Biochemist: The surface this nanobody covers is a patch of strands and loops, edged by a short helix, on a BppU N-terminal domain-containing protein.

The target sequence is: MAGLHNVEIIQGSTFTLEIQWKDASDTPISLDGMLINMQIRKSFEDNDTPLIDLSLGNGITYTGDIGGMIITIPANITRNLKQSTAKYDIEITNGDQVINLLRGNVNIIGEITR

The starting nanobody is: QVQLVESGGGLVQAGGSLRLSCAASGFTENIIMMYWYRQAPGKEREWVAAIIVADDSTRYADSVKGRFTISRDNAKNTVYLQMNSLKPEDTAVYYCNVEEFSTGPGGENYWGQGTQVTVSA

Structural biologist: Every structure and outcome here is computed, and none is measured. Numbering runs sequentially along each chain, without an antibody scheme. Each variant is built on the incumbent, the best design so far, and compared with it.

Biochemist: Is there any binding benefit from Arg59 to Leu, in the binder's CDR2?

Structural biologist: None; it's a predicted liability. Arg59 forms a salt bridge with target Glu18 and rests against Thr63. Leucine cannot supply that charge, which may matter in this design, but the variant's placement is too uncertain to tell.

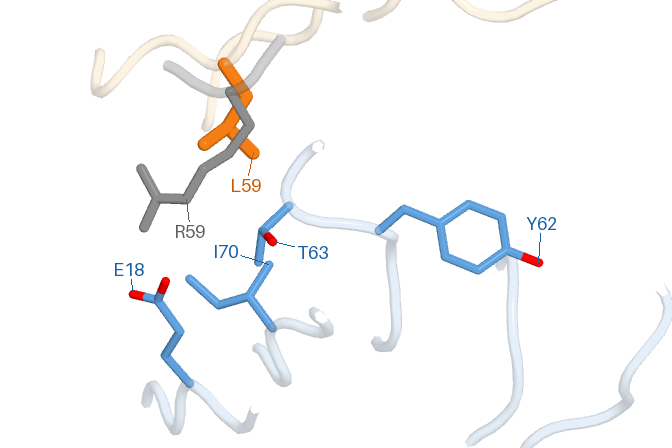
Arg59 to Leu near target Glu18 and Thr63, with the old side chain gray, the new one orange and target residues blue. The close-ups each come from a single predicted structure, whose polar contacts are dashed; the text counts only contacts that most of the models share.

Biochemist: Rank Phe101 to Trp, in CDR3, against the incumbent. Which binds more strongly?

Structural biologist: The incumbent, by prediction. Phe101 nestles among target Leu54, Gly59, Ile73, Pro74 and Ile77, a largely hydrophobic site. The variant has no reliable binding position; tryptophan may simply be too large.

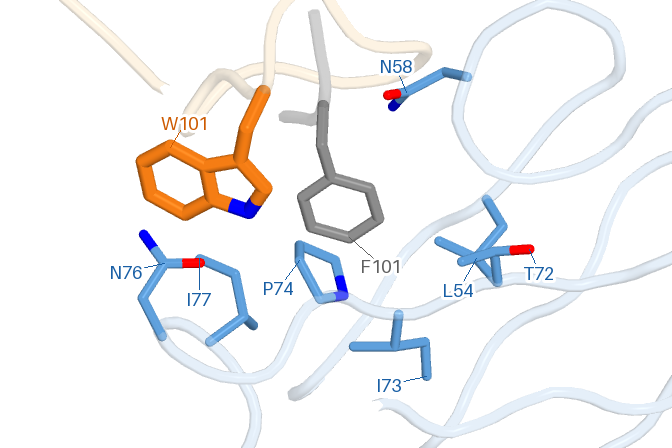
Phe101 to Trp, laid onto the earlier pose, with target Leu54, Ile73, Pro74 and Ile77.

Biochemist: What is the impact of Ser102 to Tyr on binding strength?

Structural biologist: Predicted strength decreases. Ser102 hydrogen-bonds to target Asn58 through its backbone. Tyrosine has the same backbone, so perhaps its bulk disturbs CDR3, though the resulting complex is poorly defined.

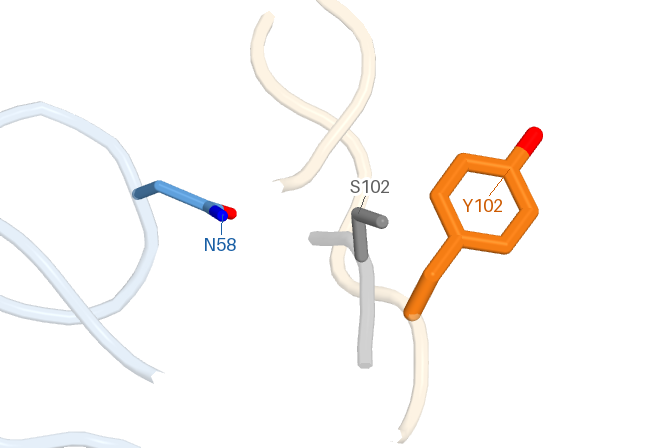
Ser102 to Tyr beside target Asn58.

Biochemist: Any benefit from combining Asn30 to Tyr and Ile32 to Val, in CDR1, with Gly107 to Leu, in CDR3?

Structural biologist: No, the set is an expected liability. In the incumbent, Asn30 hydrogen-bonds to target Asn76, Ile32 touches Pro74 and Gly107 grazes Asn58. The variant's contacts are unresolved, and no single replacement can be blamed.

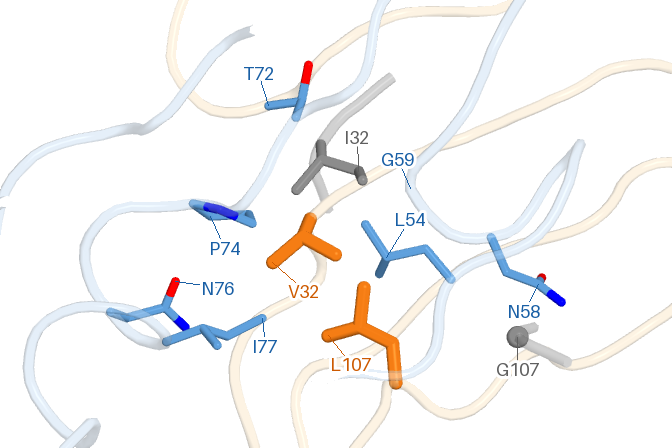
Ile32 to Val and Gly107 to Leu, with target Asn58 and Pro74.

Biochemist: Which ranks higher, the incumbent or Glu99 to Gln?

Structural biologist: The incumbent is predicted to bind more strongly. Glu99, in CDR3, lies against target Gly57 and Asn58 and hydrogen-bonds to the backbone of Asn58 and Gly59. The amide variant finds no dependable placement. A carboxylate accepts hydrogen bonds at both oxygens, which plausibly suits this loop better.

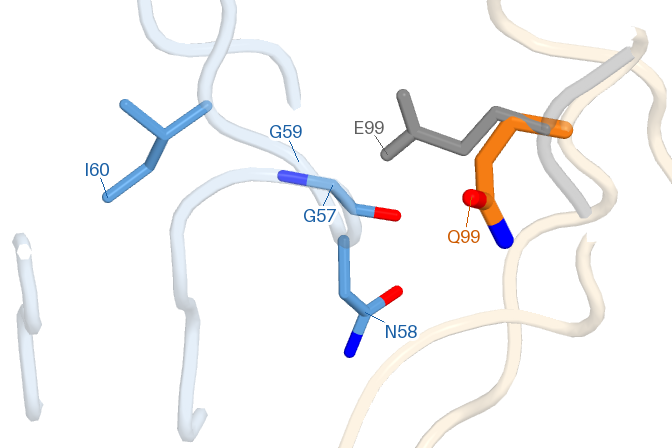
Glu99 to Gln, laid onto the earlier pose, with target Gly57, Asn58 and Gly59.

Biochemist: How does Gly107 to Gln affect binding?

Structural biologist: It weakens in the model, and the docking becomes uncertain. Gly107 only brushes target Asn58, so contacts explain little. Glycine's flexibility may help CDR3 take its shape.

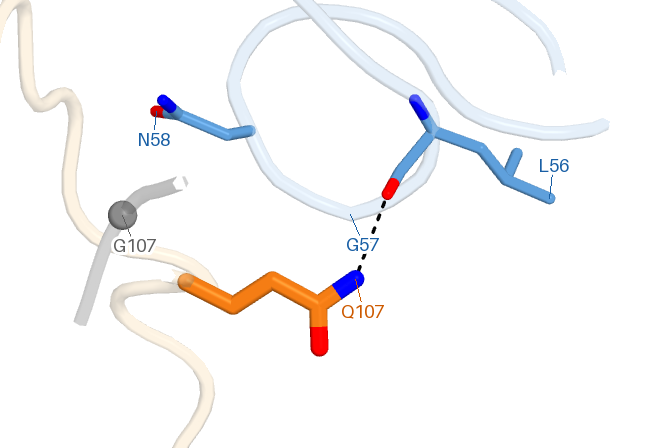
Gly107 to Gln near target Leu56, Gly57 and Asn58.

Biochemist: Does Glu29 to Ile, in CDR1, bring any benefit?

Structural biologist: None; it's a computed liability. Glu29 leans on target Asn76, while the variant cannot be placed with assurance. An acidic side chain probably suits that polar neighbor better than a branched hydrocarbon.

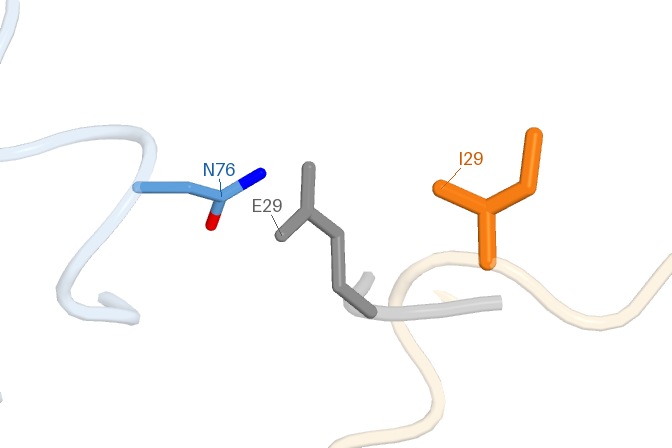
Glu29 to Ile, laid onto the earlier pose, beside target Asn76.

Biochemist: Rank Met33 to Phe, in CDR1, against the incumbent.

Structural biologist: The variant appears far stronger in the model and becomes the incumbent. Methionine reaches only target Thr61, whereas phenylalanine spreads over Gly59, Ile60, Thr61 and Thr72. Target Gly59 has no side chain, which likely leaves room for a flat, rigid ring to lie across the neighboring strands.

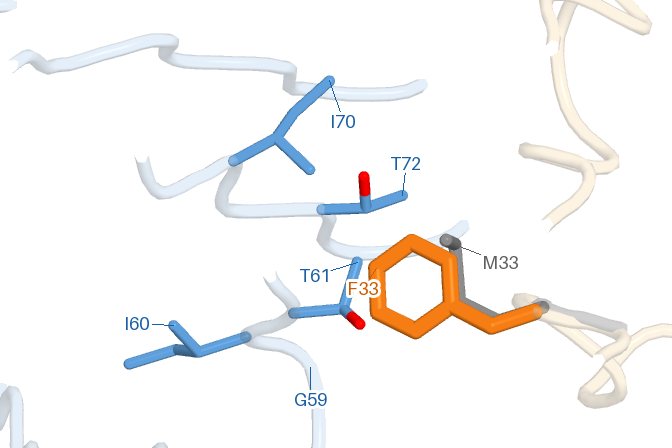
Met33 to Phe against target Gly59, Ile60, Thr61 and Thr72.

Biochemist: What is the impact of Ile32 to Val, Phe33 to Tyr and Pro105 to Trp together?

Structural biologist: Predicted strength is essentially unaffected, so the incumbent stays. Tyr33 adds hydrogen bonds to target Thr72 and the backbone of Gly59, Ile70 and Thr72. Val32 keeps target Pro74 and trades Gly59 for Thr72, while Trp105 gives up proline's faint touch on Asp53. Elsewhere, binder Thr103 loses its backbone bond to target Asp53, Phe101 leaves Ile73 and Trp47 leaves Tyr62. Gains and losses may cancel.

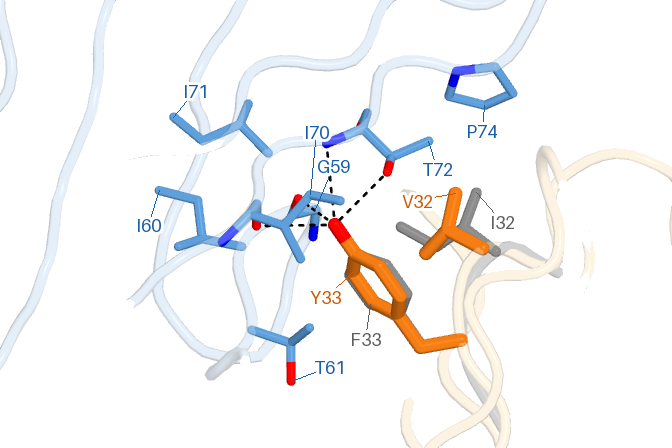
Phe33 to Tyr and Ile32 to Val, with target Gly59, Ile70, Thr72 and Pro74.

Biochemist: Any benefit from Tyr35 to Ser?

Structural biologist: None; it's a large predicted liability. Tyr35, at the end of CDR1, both presses against target Thr61 and hydrogen-bonds to it. Serine keeps a hydroxyl but is apparently too short to hold any contact. Binder Thr103 also lets go of target Asp53 and Ile77.

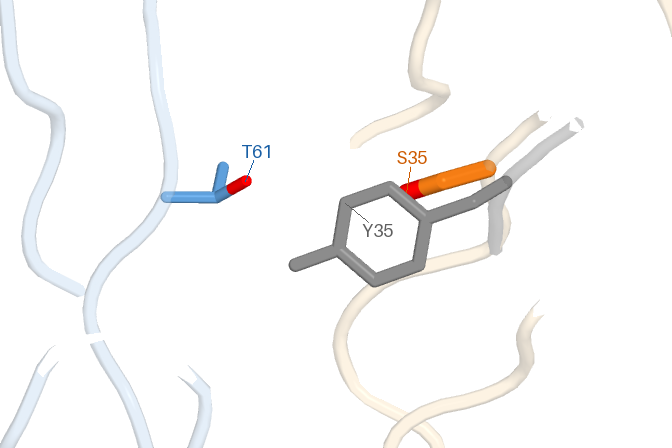
Tyr35 to Ser near target Thr61.

Biochemist: Which binds more strongly, the incumbent or Asn109 to His, in CDR3?

Structural biologist: The variant, by prediction, and it takes over. Histidine keeps asparagine's hydrogen bond to the backbone of target Gly57 and also lays its ring against that residue. Binder Ile32 picks up target Thr72. Those additions seem to outweigh Thr103 slipping from target Asp53 and Ile77.

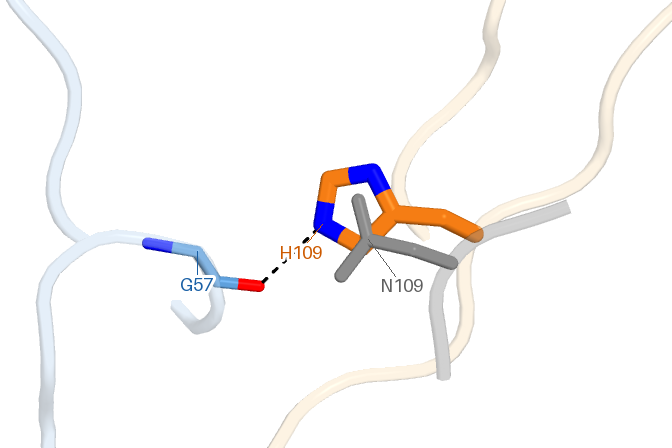
Asn109 to His beside target Gly57.

Biochemist: What do Glu29 to Asp, Ile32 to Val and Thr58 to Ala do to binding strength?

Structural biologist: Computed strength increases, and all three carry forward. Asp29 stays against target Asn76 but lacks the hydrogen bond glutamate makes in the incumbent. Val32 touches target Thr72 and Pro74 as isoleucine does, and binder position 58, in CDR2, has no lasting contact either way. Phe101 even loses target Ile73. The contacts don't explain this gain.

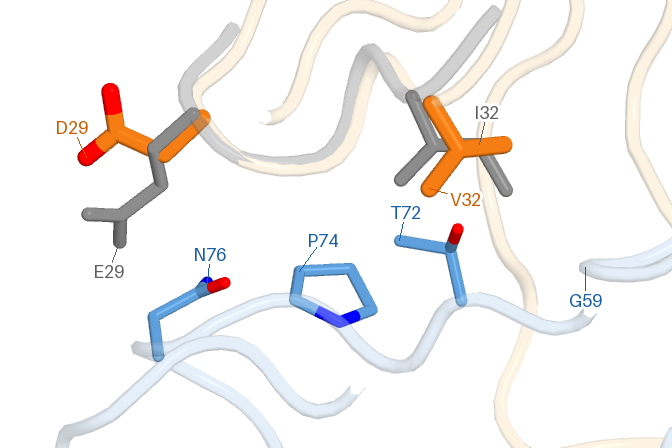
Ile32 to Val and Glu29 to Asp, with target Thr72, Pro74 and Asn76.

Biochemist: Is anything gained from Asp29 to Glu, Tyr35 to Trp and Ser102 to Tyr?

Structural biologist: No, they are a major modelled liability, leaving no trustworthy arrangement. The three positions normally meet target Asn76, Thr61 and Asn58, respectively. Tryptophan lacks the hydroxyl of Tyr35, and Tyr102 is unfavorable alone in the starting design, so either could contribute.

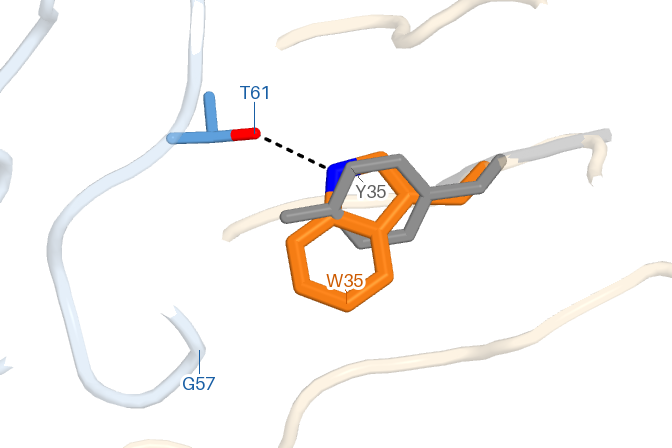
Tyr35 to Trp near target Gly57 and Thr61.

Biochemist: Rank Val32 to Leu, Glu99 to Phe and Gly107 to Asn against the incumbent.

Structural biologist: The incumbent is expected to bind far more strongly. Its Val32 sits against target Thr72 and Pro74, and Gly107 skims Gly57 and Asn58. Phenylalanine cannot reproduce the hydrogen bonds from Glu99 to the target backbone, making it a suspect, but the variant's position is uncertain and the effects are inseparable.

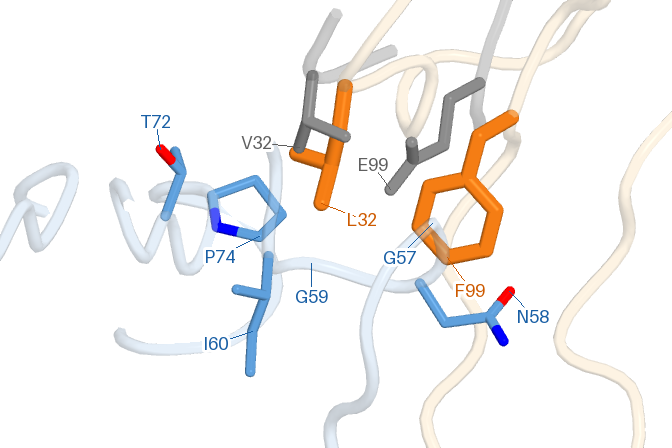
Glu99 to Phe and Val32 to Leu, with target Asn58, Gly59, Thr72 and Pro74.

Biochemist: What is the impact of Phe33 to Pro, Tyr35 to Ile and Gly104 to Ser?

Structural biologist: Predicted strength drops sharply. Pro33 retains only target Thr61 from phenylalanine's broad footprint, and Ile35 scarcely reaches Thr61, with no hydrogen bond. Ser104 preserves glycine's backbone bond to target Asn58. Binder Ala54 gains target Thr14, while Lys65 loses its bond to the Gly64 backbone. Removing both aromatic rings is the likeliest cause.

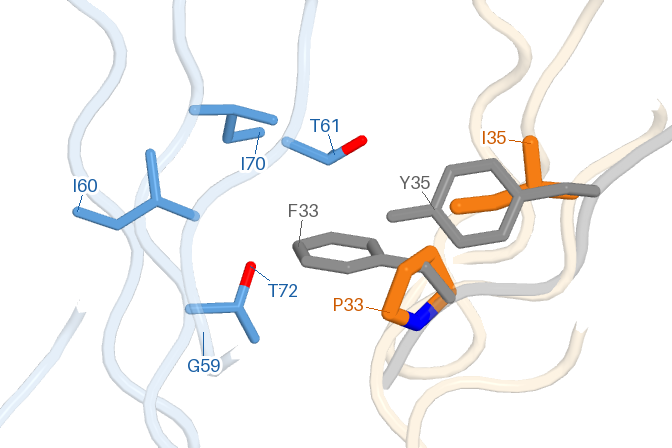
Phe33 to Pro and Tyr35 to Ile, with target Gly59, Thr61, Ile70 and Thr72.

Biochemist: Any benefit from Ile52 to Leu and Arg59 to Leu, in CDR2, with Glu108 to Arg, in CDR3?

Structural biologist: Yes, a predicted benefit, and this becomes the incumbent. Binder position 52 shifts from target Ile70 to Thr72. Leu59 keeps target Thr63 without the Glu18 salt bridge, and neither residue at 108 holds a contact. Binder Phe101 gains target Ile52 and Ile73, and Ala54 gains Thr14, though Phe33 loses Ile60. Better seating of Phe101 may help, but no replacement can claim the credit. Since Leu59 alone hurts the starting design, either its effect depends on context or its companions compensate.

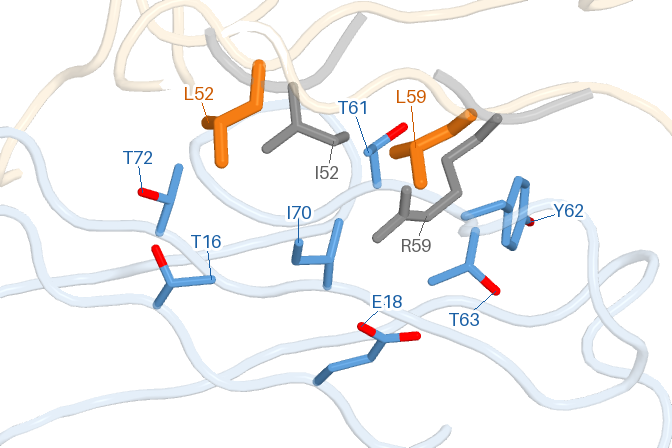
Arg59 to Leu and Ile52 to Leu, with target Glu18, Thr63, Ile70 and Thr72.

Biochemist: Which ranks higher, the incumbent or Asp29 to Glu with Ser102 to Arg and Gly107 to Ala?

Structural biologist: The incumbent binds more strongly in the model. Glu29 only grazes target Asn76 and Pro74, Arg102 keeps the backbone bond to Asn58, and Ala107 loses glycine's light contacts. Binder Arg108 gains target Asn58, but Phe101 withdraws from Ile52 and Ile73, and Lys65 from Gly64. That loosening may account for the decline.

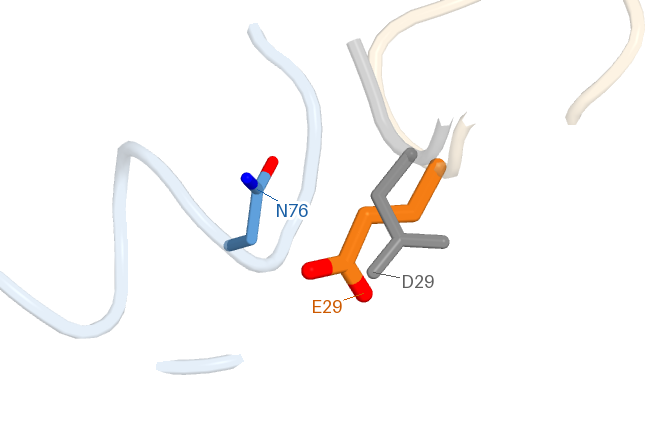
Asp29 to Glu beside target Asn76.

Biochemist: How do Phe101 to Tyr, Thr103 to Tyr and His109 to Asn affect binding?

Structural biologist: Expected strength falls steeply, and no convincing complex emerges. Tyr101 would bring a hydroxyl into the hydrophobic site. Tyr103 adds bulk where the incumbent's threonine pairs backbones with target Asp53 and touches Ile77. Asn109 removes the ring lying against target Gly57. Any of these could contribute.

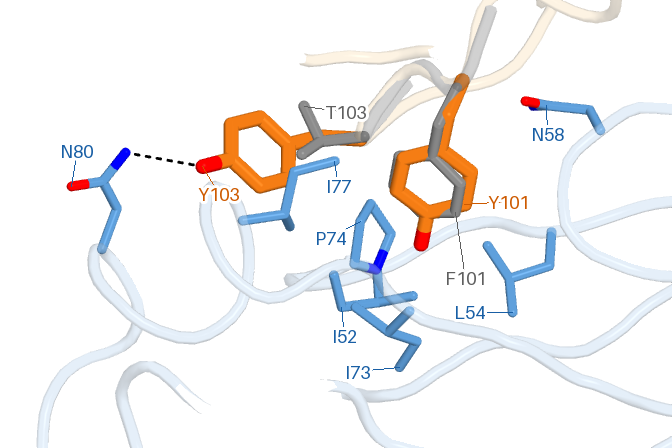
Phe101 to Tyr and Thr103 to Tyr, with target Ile52, Leu54, Ile73 and Ile77.

Biochemist: Which design comes out best overall?

Structural biologist: The one carrying Asp29, Val32, Phe33, Leu52, Ala58, Leu59, Arg108 and His109. It is predicted to bind far more strongly than the start, through a well-defined interface.

Its sequence is: QVQLVESGGGLVQAGGSLRLSCAASGFTDNIVFMYWYRQAPGKEREWVAAILVADDSALYADSVKGRFTISRDNAKNTVYLQMNSLKPEDTAVYYCNVEEFSTGPGGRHYWGQGTQVTVSA

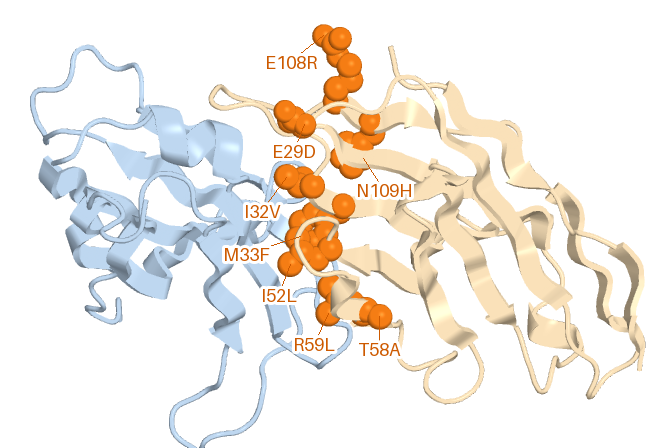
The whole final complex, with the target pale blue, the binder pale orange and side chains that differ from the start as orange spheres.

Biochemist: So what does this target want from a binder?

Structural biologist: The predictions favor aromatic side chains fitted to particular places: Phe33 across target Gly59, Thr61, Ile70 and Thr72; Tyr35 hydrogen-bonded to Thr61; and Phe101 in the hydrophobic site around Leu54, Ile73 and Ile77. Tyrosine at 33 appears tolerable, though only seen in combination.

The target's loop from Gly57 to Gly59 calls for polar partners: the binder's Glu99 carboxylate, His109 ring and backbone at 102 and 104. Around the edge, binder Asp29 and Asn30 meet target Asn76, Thr103 pairs with Asp53, and Lys65 forms a salt bridge with Asp65. Aliphatic side chains at binder positions 32, 52 and 59 complete the surface, although their individual value is unsettled.

The predictions argue against shrinking the binder's Phe33 or Tyr35, neutralizing Glu99, putting isoleucine at 29, or enlarging Phe101, Ser102 or Gly107.